Designing a minibinder against a Fusobacterium IrrE N-terminal-like domain protein

The binder covered a patch of aromatic side chains on the target's helices, along with a nearby stretch of loop and helix bearing a methionine and several acidic residues. The target was an IrrE N-terminal-like domain-containing protein from Fusobacterium nucleatum subsp. polymorphum, and the binder was a helical design of 92 residues. Every structure and outcome here came from prediction, and no affinity was measured.

Target sequence: MIYEYNPDYEGAKQLAYEVLIKYSSSEIPIDLRTIIKKYRNIRMISFSKFMKIMNLSYEDLVDKFGSEHGFTIYDELEDKYMIAYNEMDSIEVQRWTQGHELGHILKGHLKSEEYTLIHYNHGKHPMEQEANTFAKHLLVPFPLVNLLAQSFSNKTISQWDIIFLFNVSDITAHYIIEHLKKLYFIPSVFLLENKFKDAICRYVKNSGRDFNIS

Starting binder: MSEEELKKKIDEEILEKFLKLLEEAIKNADKESEKILKEFEEIAEKADRQEIDAIAQLVKAALFPQMFKNPEAAELLQKMYKLAHRIQNKKR

Computed backbone of the complex, before any changes:
């Protein structure tokens, strides 16, 4: 059975943190363009440009590629990837899409025979769950959320803090908060925290709340 | 993207009405919140998807300083933000 393996949630998470440490700027929200430009074999293209080049209508694009939000094309001969994203989506959805597709690329999904079958299984396939896990931790790294919470005098944050700081959708921020409530402990990742501490400090100082950082 | 860059994405007439309504939402009205929300919905329905996205980002920017200083304005701005995205998702 093609779907017999379990998603590598921990691996997808650790990969996201490695990418942030190596390739991201020190700013929050995370800039996907900065990250993706570090990969010589990955390019991005908007739906409008892609449709113009391929002479496709929007309906044809969605029917052919199975997504209203984005997809990735793998050129096996050149070993190159093109992430297509719908520029008419909200900025938060575009960022999620780009992170999700980058997750597929970096987890090696597009080189797998199993990936061809994903188009028919909408999010239940282990590969979709790995890409979602990668995107979640790339855009909203849990060690940074913990650092943010610890920076306030009352040690709490809300989904609005996730939305304001990390520029993710209301739905994504809700899932993040619900996931965090279930965690017993959030391990420190020093290199990640050190890289982004100034950005977190700026958010905290501008929040209008009591805080305990210098 | 700066607030000025966001404003440039919005039709001049829509932007003028929106900015006035945003000021009204912040200044705190008793039962005016229902009226403001209805007027905001009318503005958002006239905007295209790109304009609605820019409007939502501007609402979010206005909400941030109000969140812990002005509970009534914050509640209304939260509703406006969510409504903008709901309307955006309905448009094609």
């Amino acid at each position: 059975m093609i779907y017999e393996y379990n998603p590598d949630y921990e691996g997808a998470k650790q990969l996201a943190y490695e990418v942030l440490i190596k390739y991201s700027s020190s700013e929050i929200p995370i800039d996907l363009r900065t990250i993706i430009k570090k990969y010589r074999n990955i390019r991005m293209i908007s739906f409008s440009k892609f449709m113009k080049i391929m002479n496709l209508s929007y309906e044809d694009l969605v029917d052919k590629f199975g997504s209203e939000h984005g997809f990735t094309i793998y050129d096996e001969l050149e070993d190159k990837y093109m992430i297509a994203y719908n520029e008419m989506d909200s900025i938060e959805v575009q960022r999620w899409t780009q992170g999700h597709e980058l997750g597929h690329i970096l987890k090696g999904h597009l080189k797998s025979e199993e990936y061809t079958l994903i188009h028919y299984n909408h999010g239940k396939h282990p590969m979709e769950q790995e890409a979602n896990t990668f995107a979640k931790h790339l855009l909203v790294p849990f060690p940074l959320v913990n650092l943010l919470a610890q920076s306030f005098s009352n040690k709490t944050i809300s989904q609005w803090d996730i939305i304001f700081l990390f520029n993710v959708s209301d739905i994504t921020a809700h899932y993040i908060i619900e996931h965090l409530k279930k965690l017993y402990f959030i391990p420190s990742v020093f290199l990640l925290e050190n890289k982004f501490k100034d950005a977190i400090c700026r958010y905290v100082k501008n929040s209008g709340r009591d805080f305990n950082i210098s | 993207m700066s607030e000025e860059e966001l404003k440039k994405k919005i039709d001049e007439e829509i932007l003028e009405k929106f900015l006035k309504l945003l000021e009204e939402a912040i200044k705190n009205a008793d039962k005016e919140s229902e009226k403001i929300l209805k007027e905001f919905e009318e503005i958002a329905e006239k905007a295209d998807r790109q304009e609605i996205d820019a409007i939502a980002q501007l609402v979010k920017a206005a909400l941030f300083p109000q969140m812990f200083k002005n509970p009534e304005a914050a509640e209304l701005l939260q509703k406006m933000y969510k409504l903008a995205h709901r309307i955006q998702n309905k448009k094609r």

At the start, binder helix 4 made most of the interface. Its R49 and Q50 lay against target M88, its Q57 and K60 engaged target E92, and its L63, F64 and M67 covered the patch formed by target W160, F164 and Y203. From helix 5, binder Y81 reached both E92 and W160 on the target. Each candidate was built from and compared with the reference, meaning the best design so far.

Candidate 1 carried R49T, Q50E, K60W and F68Y, and the model found it far less likely to bind. It could not be placed reliably on the target. Binder R49 and K60 had formed salt bridges with target D89 and E92, respectively, so removing both positive charges while adding an acid probably suited this acidic region poorly.

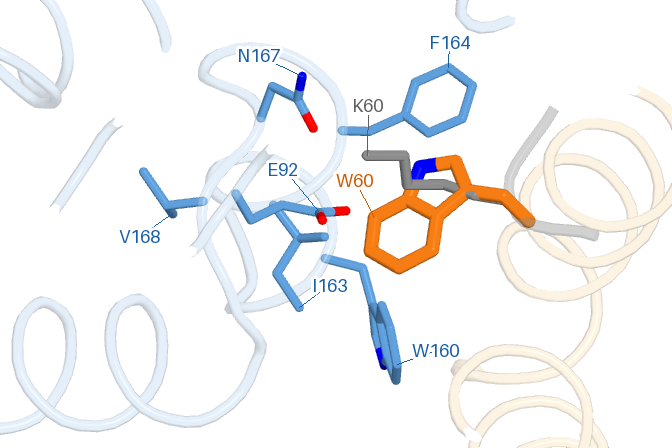
Binder K60W is shown near target E92, F164 and N167, with the old side chain gray, the new one orange and target residues blue. Throughout, dashed lines are the polar contacts of just the one model drawn; some don't hold up in repeat predictions, and the text doesn't count them.

Candidate 2, with A61K, F64H and F68H, was more likely to bind by the model and became the reference. Binder H64 stayed against target F164 and Y203 but gave up N206 and S207. In the following loop, binder H68 still met target R209, while position 61 had no consistent partner before or after. Histidine kept a flat ring while adding polarity, but the contacts did not explain the gain.

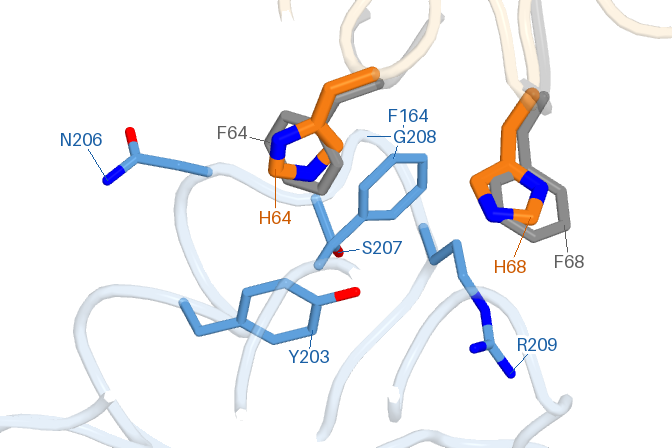
Binder F64H and F68H appear with target F164, Y203 and R209.

Candidate 3 combined H64L, Q78F and R92N, and its predicted chance of binding fell sharply. Binder L64 kept target F164 and Y203, F78 kept target W160, and terminal N92 lost a faint touch on target Y58. Binder Y81 and K82, however, both came off target W160, suggesting that the new phenylalanine may have crowded its helix 5 neighbours.

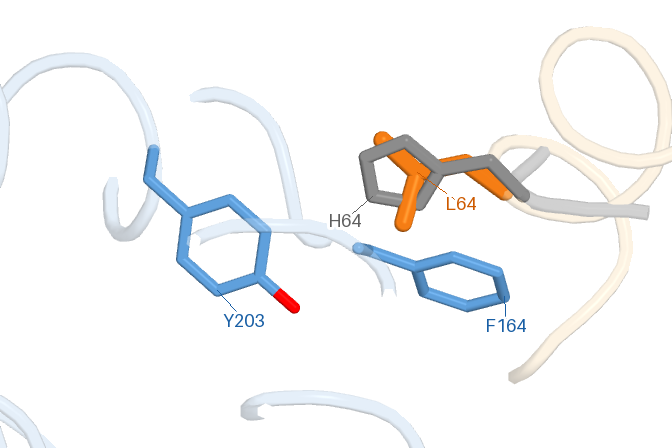
Binder H64L is drawn beside target F164 and Y203.

Candidate 4 introduced R49Y, Q50F and K82R and came out less likely to bind in the model. Binder Y49 still lay on target M88 but lost the hydrogen bond to its backbone and the salt bridge to target D89. Binder F50 shifted to target E87, and R82 only grazed target W160 and D170. New salt bridges from binder R92 to target E68 and D89 apparently did not compensate.

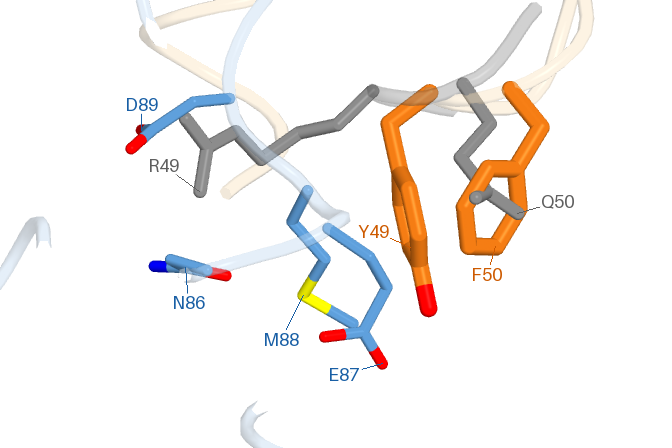
Binder R49Y and Q50F are shown with target E87, M88 and D89.

With Q50E, Q57M and Y81F, candidate 5 was far less likely to bind, according to the model. No dependable complex emerged. Binder Q57 and Y81 had both hydrogen bonded to target E92, which the new side chains could not do, so that carboxylate may have been left short of partners.

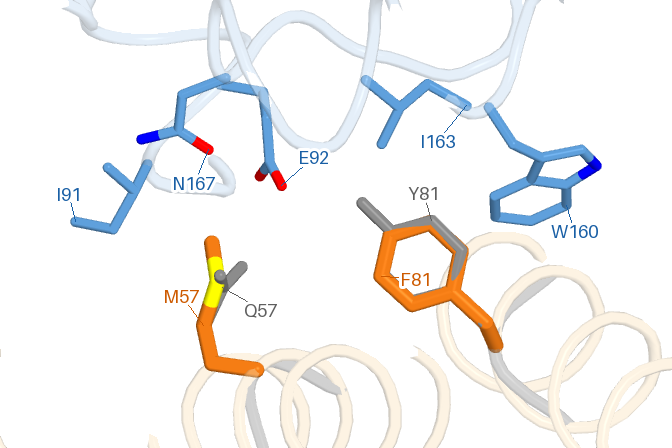
Binder Y81F and Q57M are overlaid on the reference pose near target E92 and W160.

Candidate 6 had R49Q, D53S and M67L, which made predicted binding much less likely. Binder Q49 retained packing on target M88 without arginine's polar bonds, S53 scarcely reached target S90, and L67 kept the same aromatic partners. Binder Q50 also left target M88, and K82 left target W160, hinting at a looser fit in both regions.

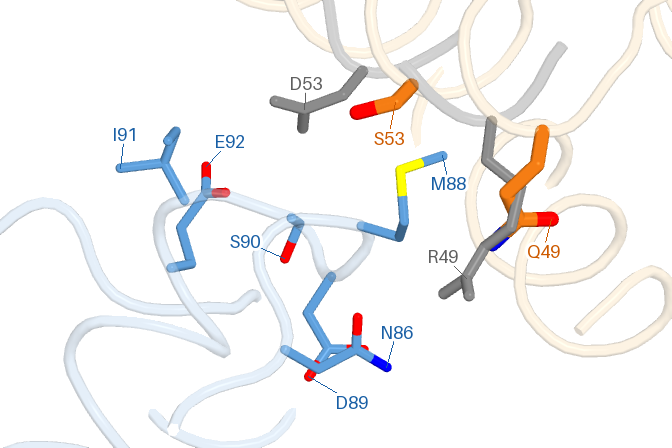
Binder R49Q and D53S appear beside target M88, D89 and S90.

Candidate 7 brought R49K, H85S and N89R, and the model rated it more likely to bind, so all three were carried forward. On helix 5, binder N89 had lacked a regular partner, whereas R89 formed a salt bridge with target D170 and rested against I171. Binder position 85 moved its light touch from target S90 and E92 to D170. The new charge pair plausibly outweighed the polar bonds lost at binder K49, which kept only its packing on target M88.

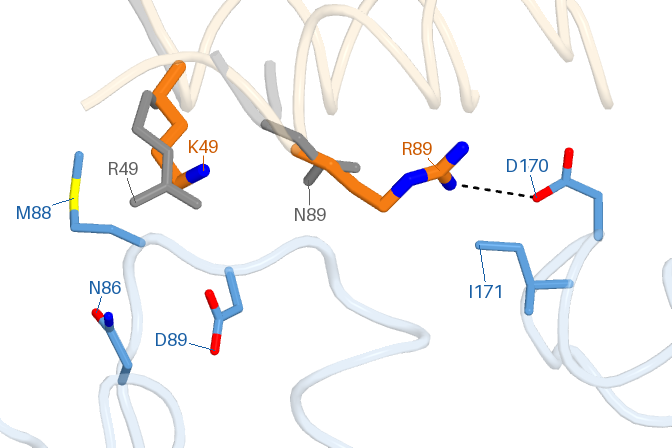
Binder R49K and N89R are drawn with target M88, D89, D170 and I171.

For candidate 8, Q50S, K60Q, Y81W and R89F left binding far less likely in the model, with no trustworthy pose. The mutations removed the charges that had paired with target E92 and D170, as well as the tyrosine hydroxyl directed at E92. Any of these losses could have contributed.

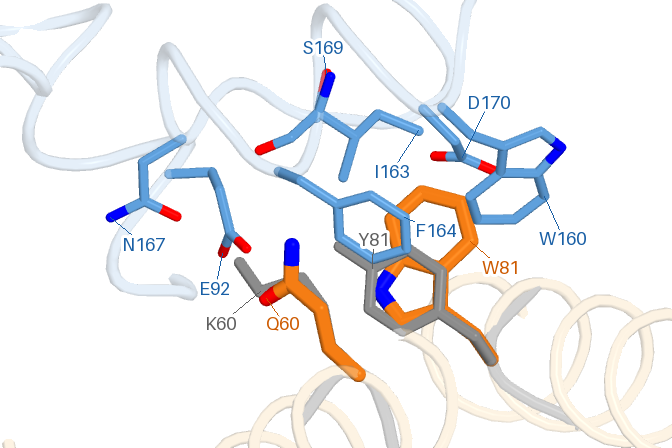
Binder Y81W and K60Q are laid onto the reference pose by target E92, W160 and N167.

Candidate 9 contained L63K, Q78E and R89A and was also judged far less likely to bind by the model. Its position on the target was unresolved. Binder L63 had covered target W160 and F164, and Q78 had leaned on W160, so charges there probably spoiled the packing, while alanine could not pair with target D170.

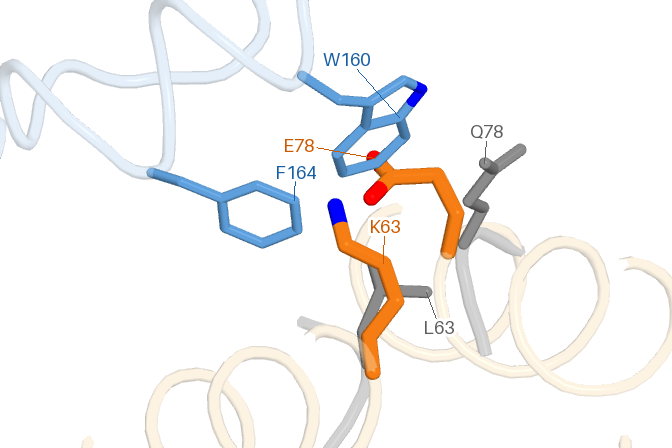
Binder L63K and Q78E are superimposed on the reference pose beside target W160 and F164.

In candidate 10, K49E, K60R and R89I greatly lowered the modelled likelihood of binding, and no convincing arrangement was found. Binder K60R preserved the charge that had faced target E92, but E49 put an acid near the target's acidic loop and I89 removed the charged partner of target D170. Whether arginine alone was tolerable at position 60 remained open.

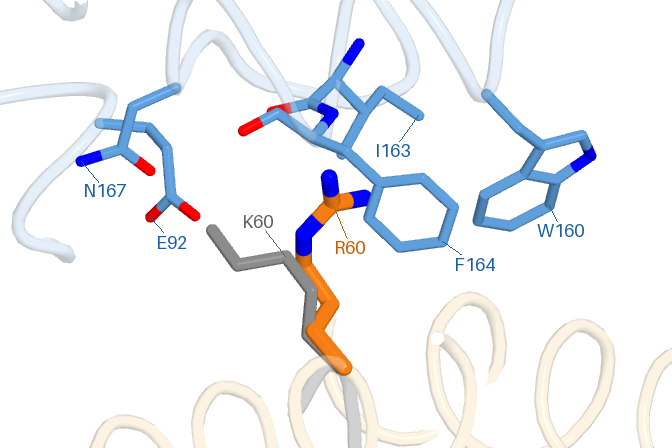
Binder K60R is placed on the reference pose near target E92, F164 and N167.

Candidate 11 carried S33P, E72A, A73V and K82L. It was predicted to be more likely to bind and became the reference. Binder L82, on helix 5, kept lysine's contact with target W160 and also packed against D170. Leucine may have made a better neighbour for the indole ring. The other mutated positions, in helices 3 and 5, had no lasting target contact, though they could have acted through the binder's fold.

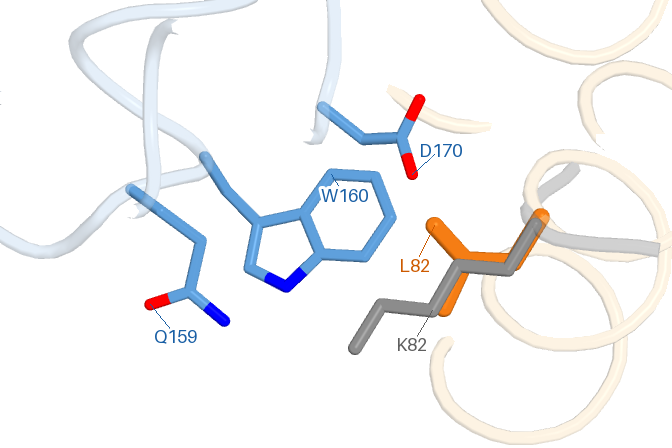
Binder K82L is shown with target Q159, W160 and D170.

Candidate 12, bearing L63E, R89A and R92K, was much less likely to bind by the model. Binder E63 kept target F164 but lost W160, A89 lost target D170 and I171, and K92 no longer brushed target Y58 and E59. Binder H64 also came off target F164, and M67 off target W160, as though the carboxylate had disturbed the whole nonpolar cluster.

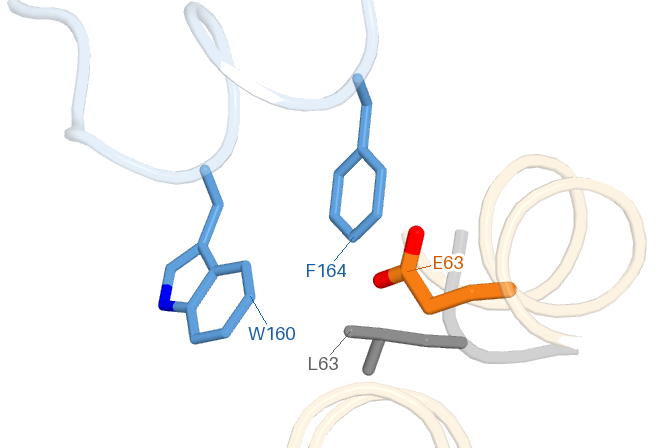
Binder L63E appears next to target W160 and F164.

Q50K, M67F, L82H and R92H made up candidate 13, whose computed chance of binding dropped steeply. The first three positions kept their partners, and hydrogen bonds appeared from binder H82 to target D170 and from binder Q78 to target W160. However, binder R89 lost target D170 and I171, and the terminus lost its faint contacts. Histidine may have displaced a more useful partner from D170.

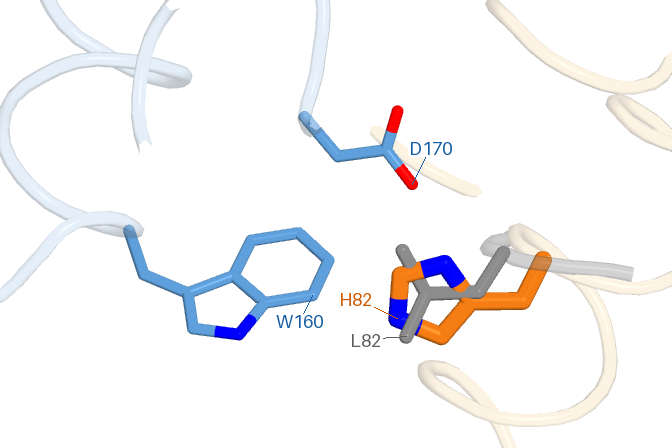
Binder L82H is drawn alongside target W160 and D170.

Candidate 14 introduced K60N, Q78I and S85T, and the model considered it far less likely to bind. It gave no reliable pose. Binder K60 had paired with target E92, lain along F164 and hydrogen bonded to N167, a combination that short, neutral asparagine probably could not supply. The mutations facing target W160 and D170 may also have mattered.

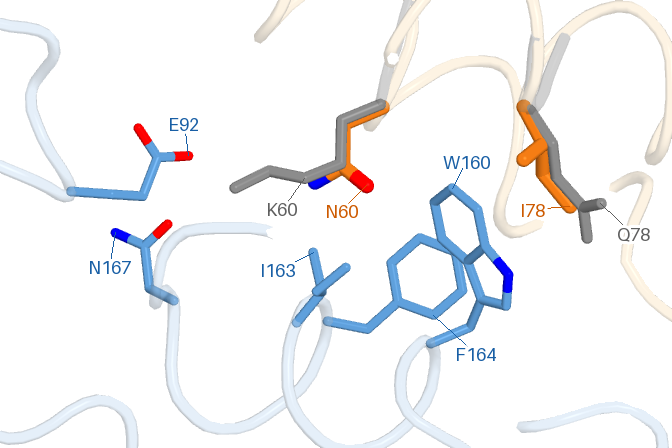
Binder K60N and Q78I are overlaid on the reference pose with target E92, W160 and F164.

Candidate 15 combined K60I, L63T, H64F and R92K and was less likely to bind in the prediction. Binder I60 packed against target I163 and F164 but lost the bonds to E92 and N167. Binder T63 lost target W160, and K92 lost its light contacts. Binder F64 regained target N206 and S207, and Q57 picked up target I91, so added packing perhaps cushioned the losses.

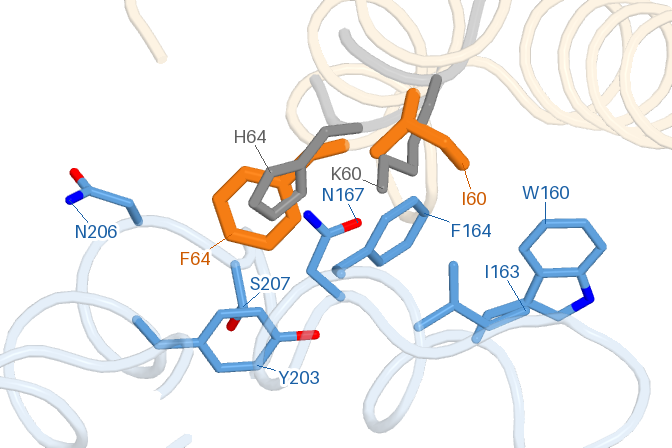
Binder K60I and H64F are shown with target I163, F164, Y203 and S207.

The best design overall was candidate 11, which the model found far more likely to bind than the start. It had accumulated S33P, R49K, A61K, F64H, F68H, E72A, A73V, K82L, H85S and N89R, and its interface was predicted with confidence.

Final binder: MSEEELKKKIDEEILEKFLKLLEEAIKNADKEPEKILKEFEEIAEKADKQEIDAIAQLVKKALHPQMHKNPAVAELLQKMYLLASRIQRKKR

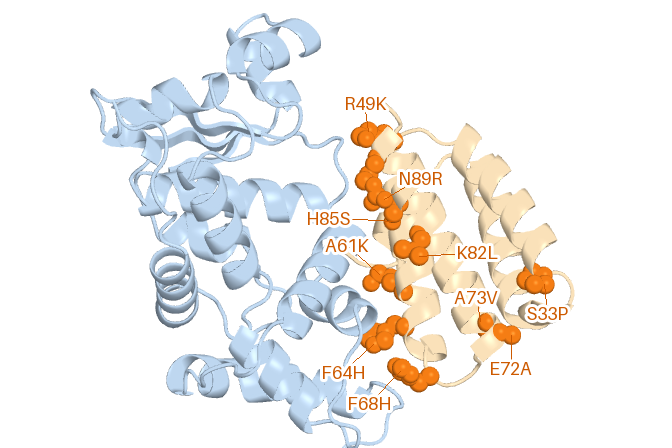
The whole final complex is shown with the target pale blue, the binder pale orange and side chains that differ from the start as orange spheres.

Because mutations always came in groups, the preferences at single positions remained inferences. The predictions favored nonpolar side chains at binder L63, M67 and L82 over the target's W160 and F164 patch, flanked by binder Q78 and H64. Around target E92 they favored a positive charge at binder K60 and hydrogen bond donors at Q57 and Y81. They also favored a long, basic side chain at binder R89 reaching target D170, with binder K49 and Q50 against target M88. The things to avoid, by the model, were a charge at binder position 63, acids at positions 49 and 50, and mutations that deprived target E92 or D170 of its salt bridge or pulled helix 5 side chains off target W160.